Student: What is the starting design, and how does it sit on its target?

Tutor: It is an 89-residue minibinder against a Knr4/Smi1-like domain-containing protein from Archangiaceae. All structures here are computed, so every binding effect is a prediction, not a measurement.

Student: Here is the target, possibly a single domain: MSPIIKDSEPPVSKARIQEVEKLIGSELPEPYKRFLLKHNGGTPTPCEFLFRSKDKPPRPAILSWFLAIHDGPYENFLEHFKDFQGRIPGDTVAIARDPGGDLILLGLRGPLRGKIFFWTKKLEPLDGSPTPPELLHEVADDFDSFMNSLFDT

And the starting binder: MGKIRIKIIPDHFSEDPGKAYILEVGSAIGTRSYYLSEKQKEEVAKFIEEQAKKGLSPNKTYKAIVEFVKSLGAELLYPKLFEKYLNED

Predicted starting complex, target first:
């Protein structure tokens, strides 16, 4: 069942999304683009998801806000893209955050494309290099599956 | 002028009674998240309702909420990049 999305920013056009795709250097996976056209950011209800790490049971987390394509400071997609370049794997982009500022990532290219991951600051190497993609927490195989998996306790 | 963004979310995964809820509050000058107990969540929700009646700007509302939450001793979850603008003087 799809979540209810509240407090989205004003609608974003296809042309504006294409502009963003040029800036990030990749086309966004189609299910996520459909979401952006319906809801430019916002907060989902239900908002809980499970993430999986190697050799650990699934653990819950909270999605606070989907990022929005707009010029304001609130949950800004391009600002997060710029701020987290070189910290997250280069074949991913942040699409949402948790209450502490950890990130829900969308794969853009190659074997990661279309997949949903959870990135926490604990995954950052001490030497300042980006998190290797194999260390990302796994969340969902695609954006539609992710949205349908959100739950309430 | 931007807008004030406020969320209070139950943290069903927490076994710590002092961390039963998460408050998130933000404006153009920053975003902060706090852990709240049940009692603190009730006090903060009431304070937020009272602030909404005053018609203050989003930034003034943000500052009032942060000061109130600090006065309760609520644990700051993690400050974000925007916090540097809160203390810009």
């Amino acid at each position: 069942m799809s979540p209810i999305i509240k407090d989205s920013e004003p609608p974003v056009s296809k042309a504006r999304i294409q502009e963003v795709e040029k800036l990030i250097g990749s086309e966004l996976p189609e299910p996520y683009k459909r979401f952006l056209l319906k809801h430019n950011g916002g907060t989902p209800t239900p908002c809980e998801f499970l993430f999986r790490s190697k050799d650990k049971p699934p653990r819950p987390a909270i999605l606070s806000w989907f990022l929005a394509i707009h010029d304001g400071p609130y949950e800004n997609f391009l600002e997060h893209f710029k701020d987290f370049q070189g910290r997250i794997p280069g074949d991913t982009v942040a699409i949402a955050r948790d209450p502490g500022g950890d990130l829900i990532l969308l794969g853009l290219r190659g074997p990661l494309r279309g997949k949903i991951f959870f990135w926490t600051k604990k995954l950052e190497p001490l030497d300042g290099s980006p998190t290797p993609p194999e260390l990302l927490h796994e969340v969902a195989d695609d954006f539609d599956s992710f949205m349908n998996s959100l739950f309430d306790t | 002028m931007g807008k004030i963004r406020i969320k209070i979310i139950p943290d069903h995964f927490s076994e710590d009674p002092g961390k039963a809820y998460i408050l998130e509050v933000g404006s153009a000058i920053g975003t902060r998240s706090y852990y709240l107990s049940e009692k603190q969540k009730e006090e903060v929700a009431k304070f937020i309702e009272e602030q909404a009646k005053k018609g203050l700007s989003p930034n003034k509302t943000y500052k009032a909420i942060v000061e109130f939450v600090k006065s309760l001793g609520a644990e700051l979850l993690y400050p974000k990049l925007f916090e540097k603008y809160l203390n810009e003087d």

Tutor: On the binder's first strand, R5 rests against target W65 and Y74, K7 hydrogen-bonds to target T43 and S64, and I9 meets target I62. On the second, E24 forms a salt bridge with target R97. Binder I22, L77 and Y78 cover the target's P99–G100 loop, while loop residues F13 and F82 reach target P60 and P73, respectively.

Student: What happens to binding if we go with R5Y and F82I?

Tutor: It is predicted to get much weaker. Binder R5 lay against target W65 and Y74, and F82 against P73, but this candidate has no reliable pose. Arginine's charge may suit that aromatic patch, though the paired edits prevent assigning blame.

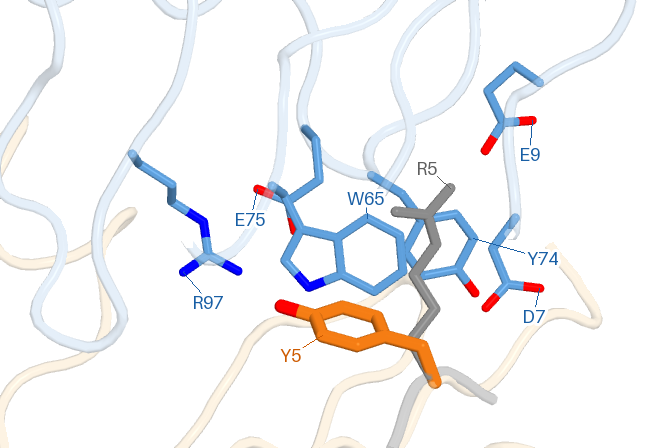
R5Y laid onto the earlier pose near target W65 and Y74, with the old side chain gray, the new one orange and target residues blue. Dashes in these pictures mark polar contacts in a single prediction; the discussion ignores those that don't recur across predictions.

Student: Would R5V with F82W outcompete the starting design?

Tutor: No, it would plausibly lose by a wide margin. Again the placement is uncertain. Valine lacks arginine's reach and tryptophan adds bulk by target P73; either could matter.

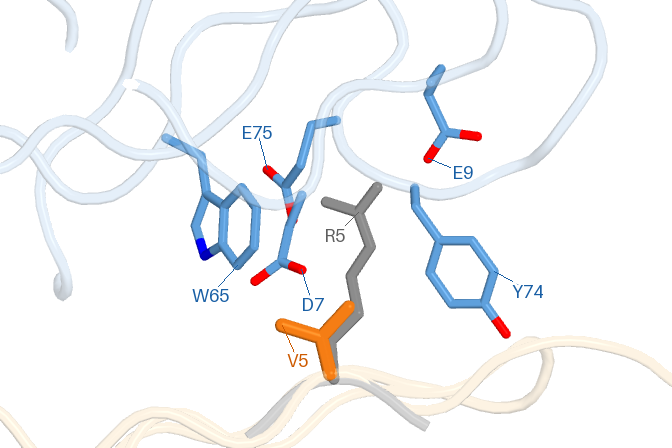
R5V laid onto the earlier pose near target W65 and Y74.

Student: Is G26T predicted to bind more strongly?

Tutor: No, it appears to bind far more weakly. Binder G26, on the second strand, only grazed target Y74. The threonine variant has no dependable pose, so contacts cannot tell us why.

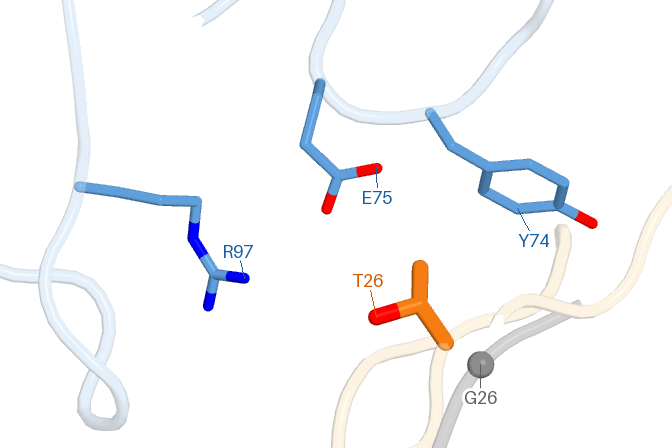
G26T near target Y74, E75 and R97.

Student: Do I22P and F82L weaken or strengthen binding?

Tutor: They weaken it sharply in the prediction. Binder I22 covered target P99 and F82 met P73; now no pose is convincing. Proline lacks a backbone NH and could disrupt the second strand, but it is not tested alone.

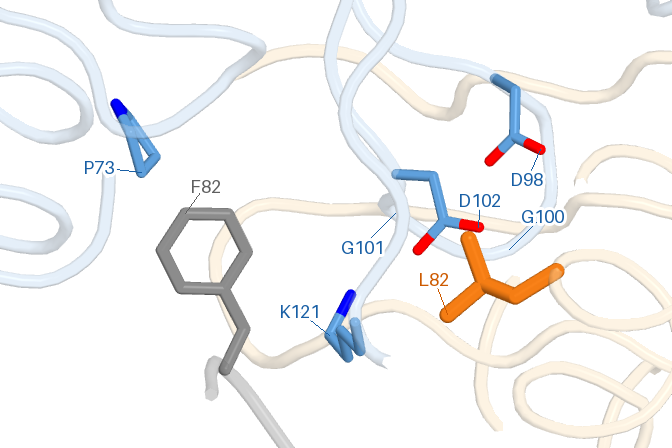
F82L laid onto the earlier pose, with target P73, G100 and G101.

Student: Briefly: G2K and binding?

Tutor: A predicted improvement, making this the best design so far. Neither residue holds a steady target contact from this N-terminal loop. Binder R5 gains a hydrogen bond to target D7's backbone while A28 loses its bond to target Y74, so the benefit may be indirect.

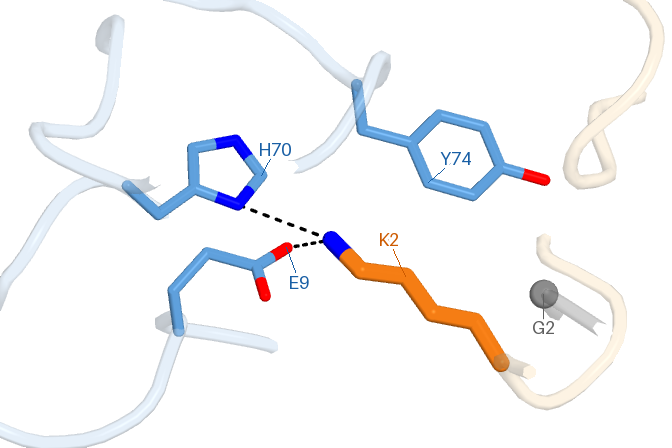
G2K near target E9, H70 and Y74.

Student: What happens if we add D11Y, G26T and Y78W?

Tutor: Predicted binding improves, and all three carry forward. Binder Y11 brushes target I62, where the loop's aspartate had no steady contact, and T26 settles against target Y74. W78, on the fourth strand, covers target R97, G100 and G101 as tyrosine did. Binder K7 and F13 also gain contacts, though K3 loses a salt bridge. No single edit earns the credit here, but G26T is evidently tolerable in this company.

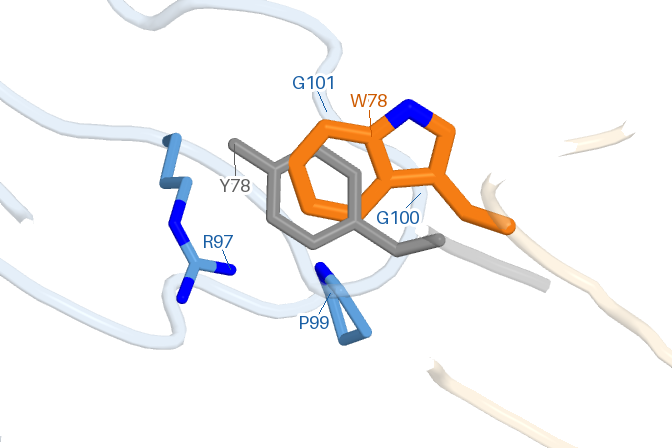
Y78W beside target R97, P99, G100 and G101.

Student: Would S27V with T31W outcompete the best design so far?

Tutor: No, plausibly it would lose. Binder position 27 skims target Y74 either way. On the third strand, T31 hardly reached target R97, whereas W31 presses on R97 and G101 and hydrogen-bonds to P99's backbone. But binder W78 loses R97, so the tryptophans may compete for space.

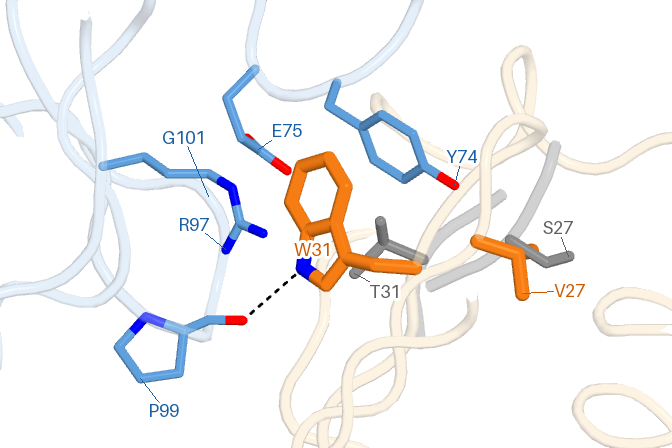
T31W and S27V with target Y74, R97, P99 and G101.

Student: Is E67K predicted to bind more strongly?

Tutor: No, it appears comparable and is not kept. Neither side chain on the binder's second helix steadily touches the target, which probably explains why reversing the charge does so little.

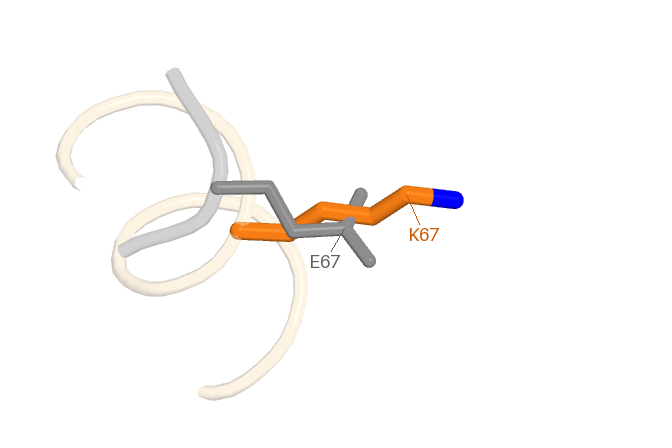
E67K, with no target residue close enough to draw.

Student: Does A28R weaken or strengthen binding?

Tutor: It weakens it in the model. This binder loop residue makes a backbone hydrogen bond to target Y74 both before and after. Arginine adds bulk and charge without a new partner, but the contacts leave the decline unexplained.

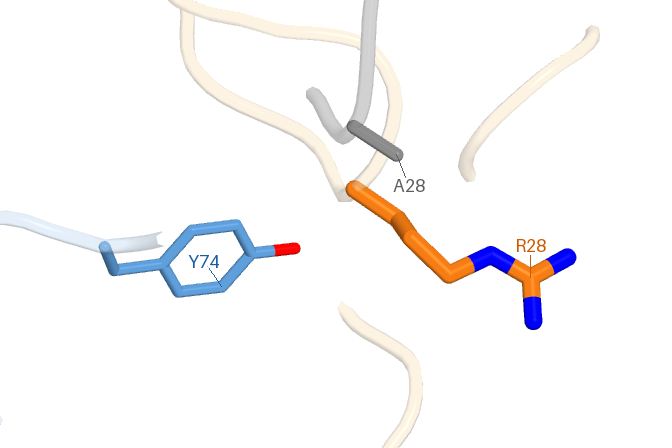
A28R beside target Y74.

Student: Briefly: K70D with F82H?

Tutor: They improve predicted binding, and both stay. Binder position 70, on the second helix, has no steady target contact either way. F82 has by now drifted off the target, while H82 rests on target P73 and hydrogen-bonds to E79. A polar residue may suit this edge, though K70D could contribute.

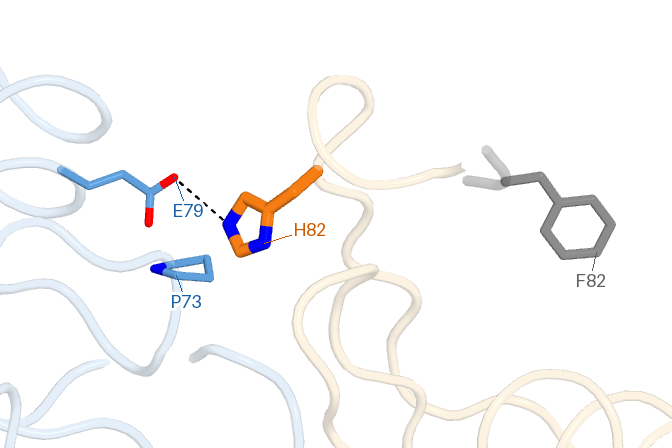
F82H near target P73 and E79, with the old binder laid onto the new pose.

Student: What happens if we go with Y11F and T31V?

Tutor: Modelled binding gets much weaker. Binder F11 sits more fully against target I62 than Y11 did. V31 still grazes target R97 but no longer E75, and binder H82 loses its bond to target E79. Both edits remove a hydroxyl, which may matter, but these modest shifts hardly explain so large a drop.

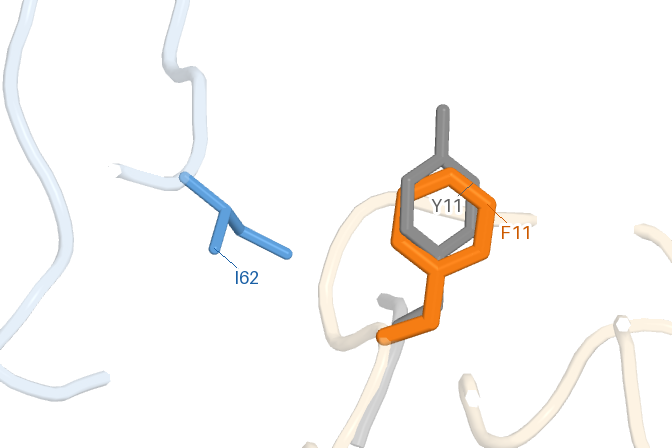
Y11F beside target I62.

Student: Would H82N outcompete the best design so far?

Tutor: Yes, plausibly it would, so it takes over. Yet asparagine only brushes target P73 and gives up histidine's hydrogen bond to E79. That bond seems dispensable, and the contacts do not account for the gain.

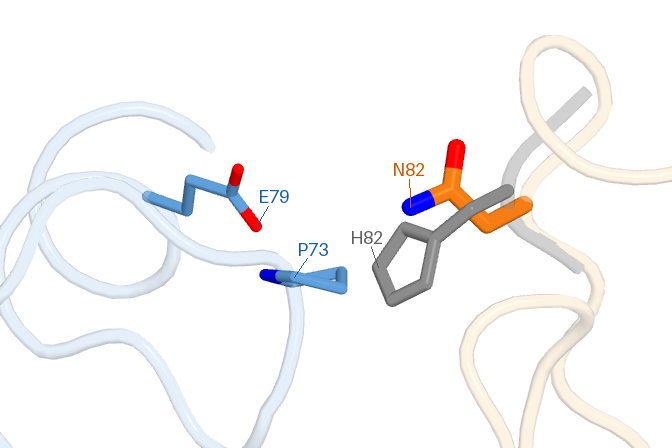
H82N near target P73 and E79.

Student: Is K2S predicted to bind more strongly?

Tutor: Yes, it appears to, and we keep it. Lysine and serine both just skim target Y74, so contacts offer no explanation. The earlier gain at binder position 2 probably did not require a positive charge.

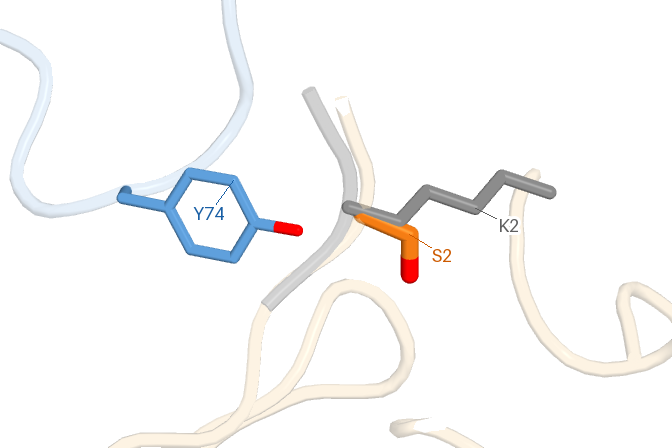
K2S near target Y74.

Student: Does A28I weaken or strengthen binding?

Tutor: It is predicted to weaken it. Binder A28 lightly touched target P73 and Y74; isoleucine leans on P73, and binder Y85 loses its contact there. Binder R5 and T26 gain packing on target Y74, but E24 ends up near the like-charged target E75. Together with A28R, this suggests position 28 prefers a small side chain.

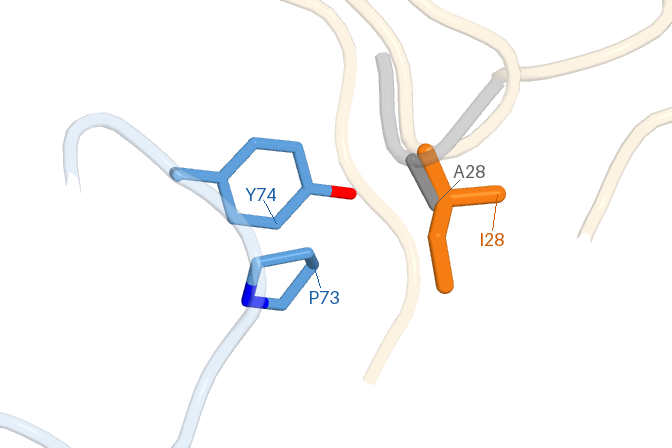
A28I beside target P73 and Y74.

Student: Briefly: T26Y with T31W?

Tutor: They badly impair predicted binding. Both binder threonines made only glancing contact; now Y26 lies against target W65 and Y74, and W31 against R97. Meanwhile, binder R5 and K7 lose hydrogen bonds to target D7 and S64, respectively, and W78 again loses R97. The added bulk probably displaces better interactions.

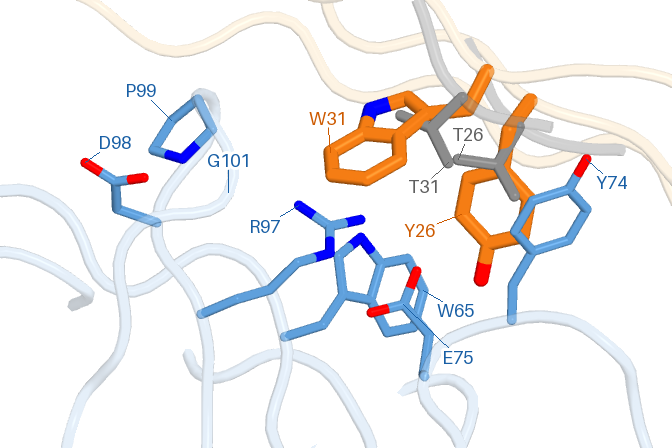
T26Y and T31W with target W65, Y74 and R97.

Student: What happens if we go back with W78Y?

Tutor: Predicted binding gets weaker. Tyrosine keeps target G100 and G101 but loses R97, despite new contacts from binder R5 to target Y74 and binder K80 to target E79. This isolates position 78: tryptophan's broader ring seems better at spanning the arginine and the flat glycine surface.

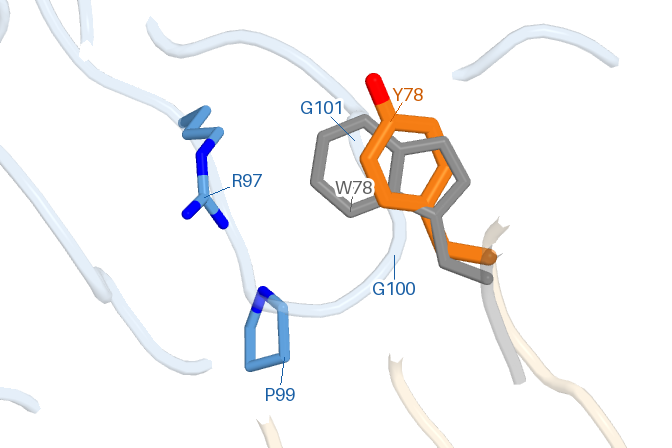
W78Y beside target R97, G100 and G101.

Student: Which design comes out best overall?

Tutor: The K2S candidate, which carries G2S, D11Y, G26T, K70D, Y78W and F82N relative to the start. It is predicted to bind far better, with a confidently modelled interface.

Its sequence is: MSKIRIKIIPYHFSEDPGKAYILEVTSAIGTRSYYLSEKQKEEVAKFIEEQAKKGLSPNKTYKAIVEFVDSLGAELLWPKLNEKYLNED

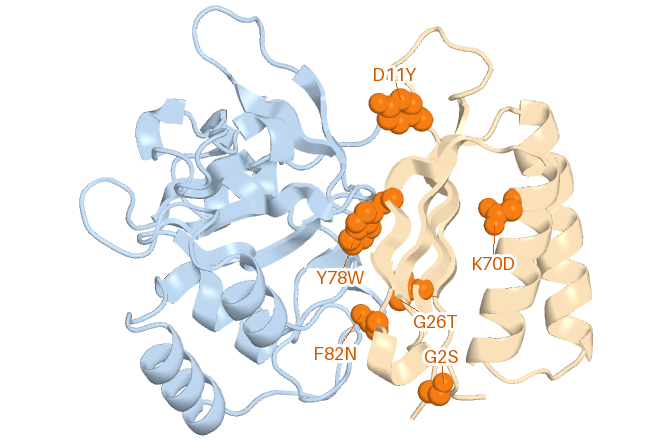
The final complex, with the target pale blue, the binder pale orange and side chains that differ from the start as orange spheres.

Student: So what does this target want from a binder?

Tutor: The predictions favor a polar center flanked by hydrophobic packing. Binder K3 and R5 offer positive charges to target E9, K7 hydrogen-bonds to target T43 and S64, and acidic E24 pairs with target R97. On one flank, binder I9, Y11 and F13 cover target I62. On the other, binder I22 and L77 cover target P99, while tryptophan at 78 spans R97, G100 and G101. Of these positions, only 78 is tested by a lone edit.

They also favor small polar residues at binder positions 2 and 82, and alanine at 28. They disfavor bulk at 28 and, less certainly because the edits came in pairs, large aromatics at 26 and 31, replacing R5, proline at 22, and removing the hydroxyls at 11 and 31 together. Above all, they discourage adding a contact that displaces an established one.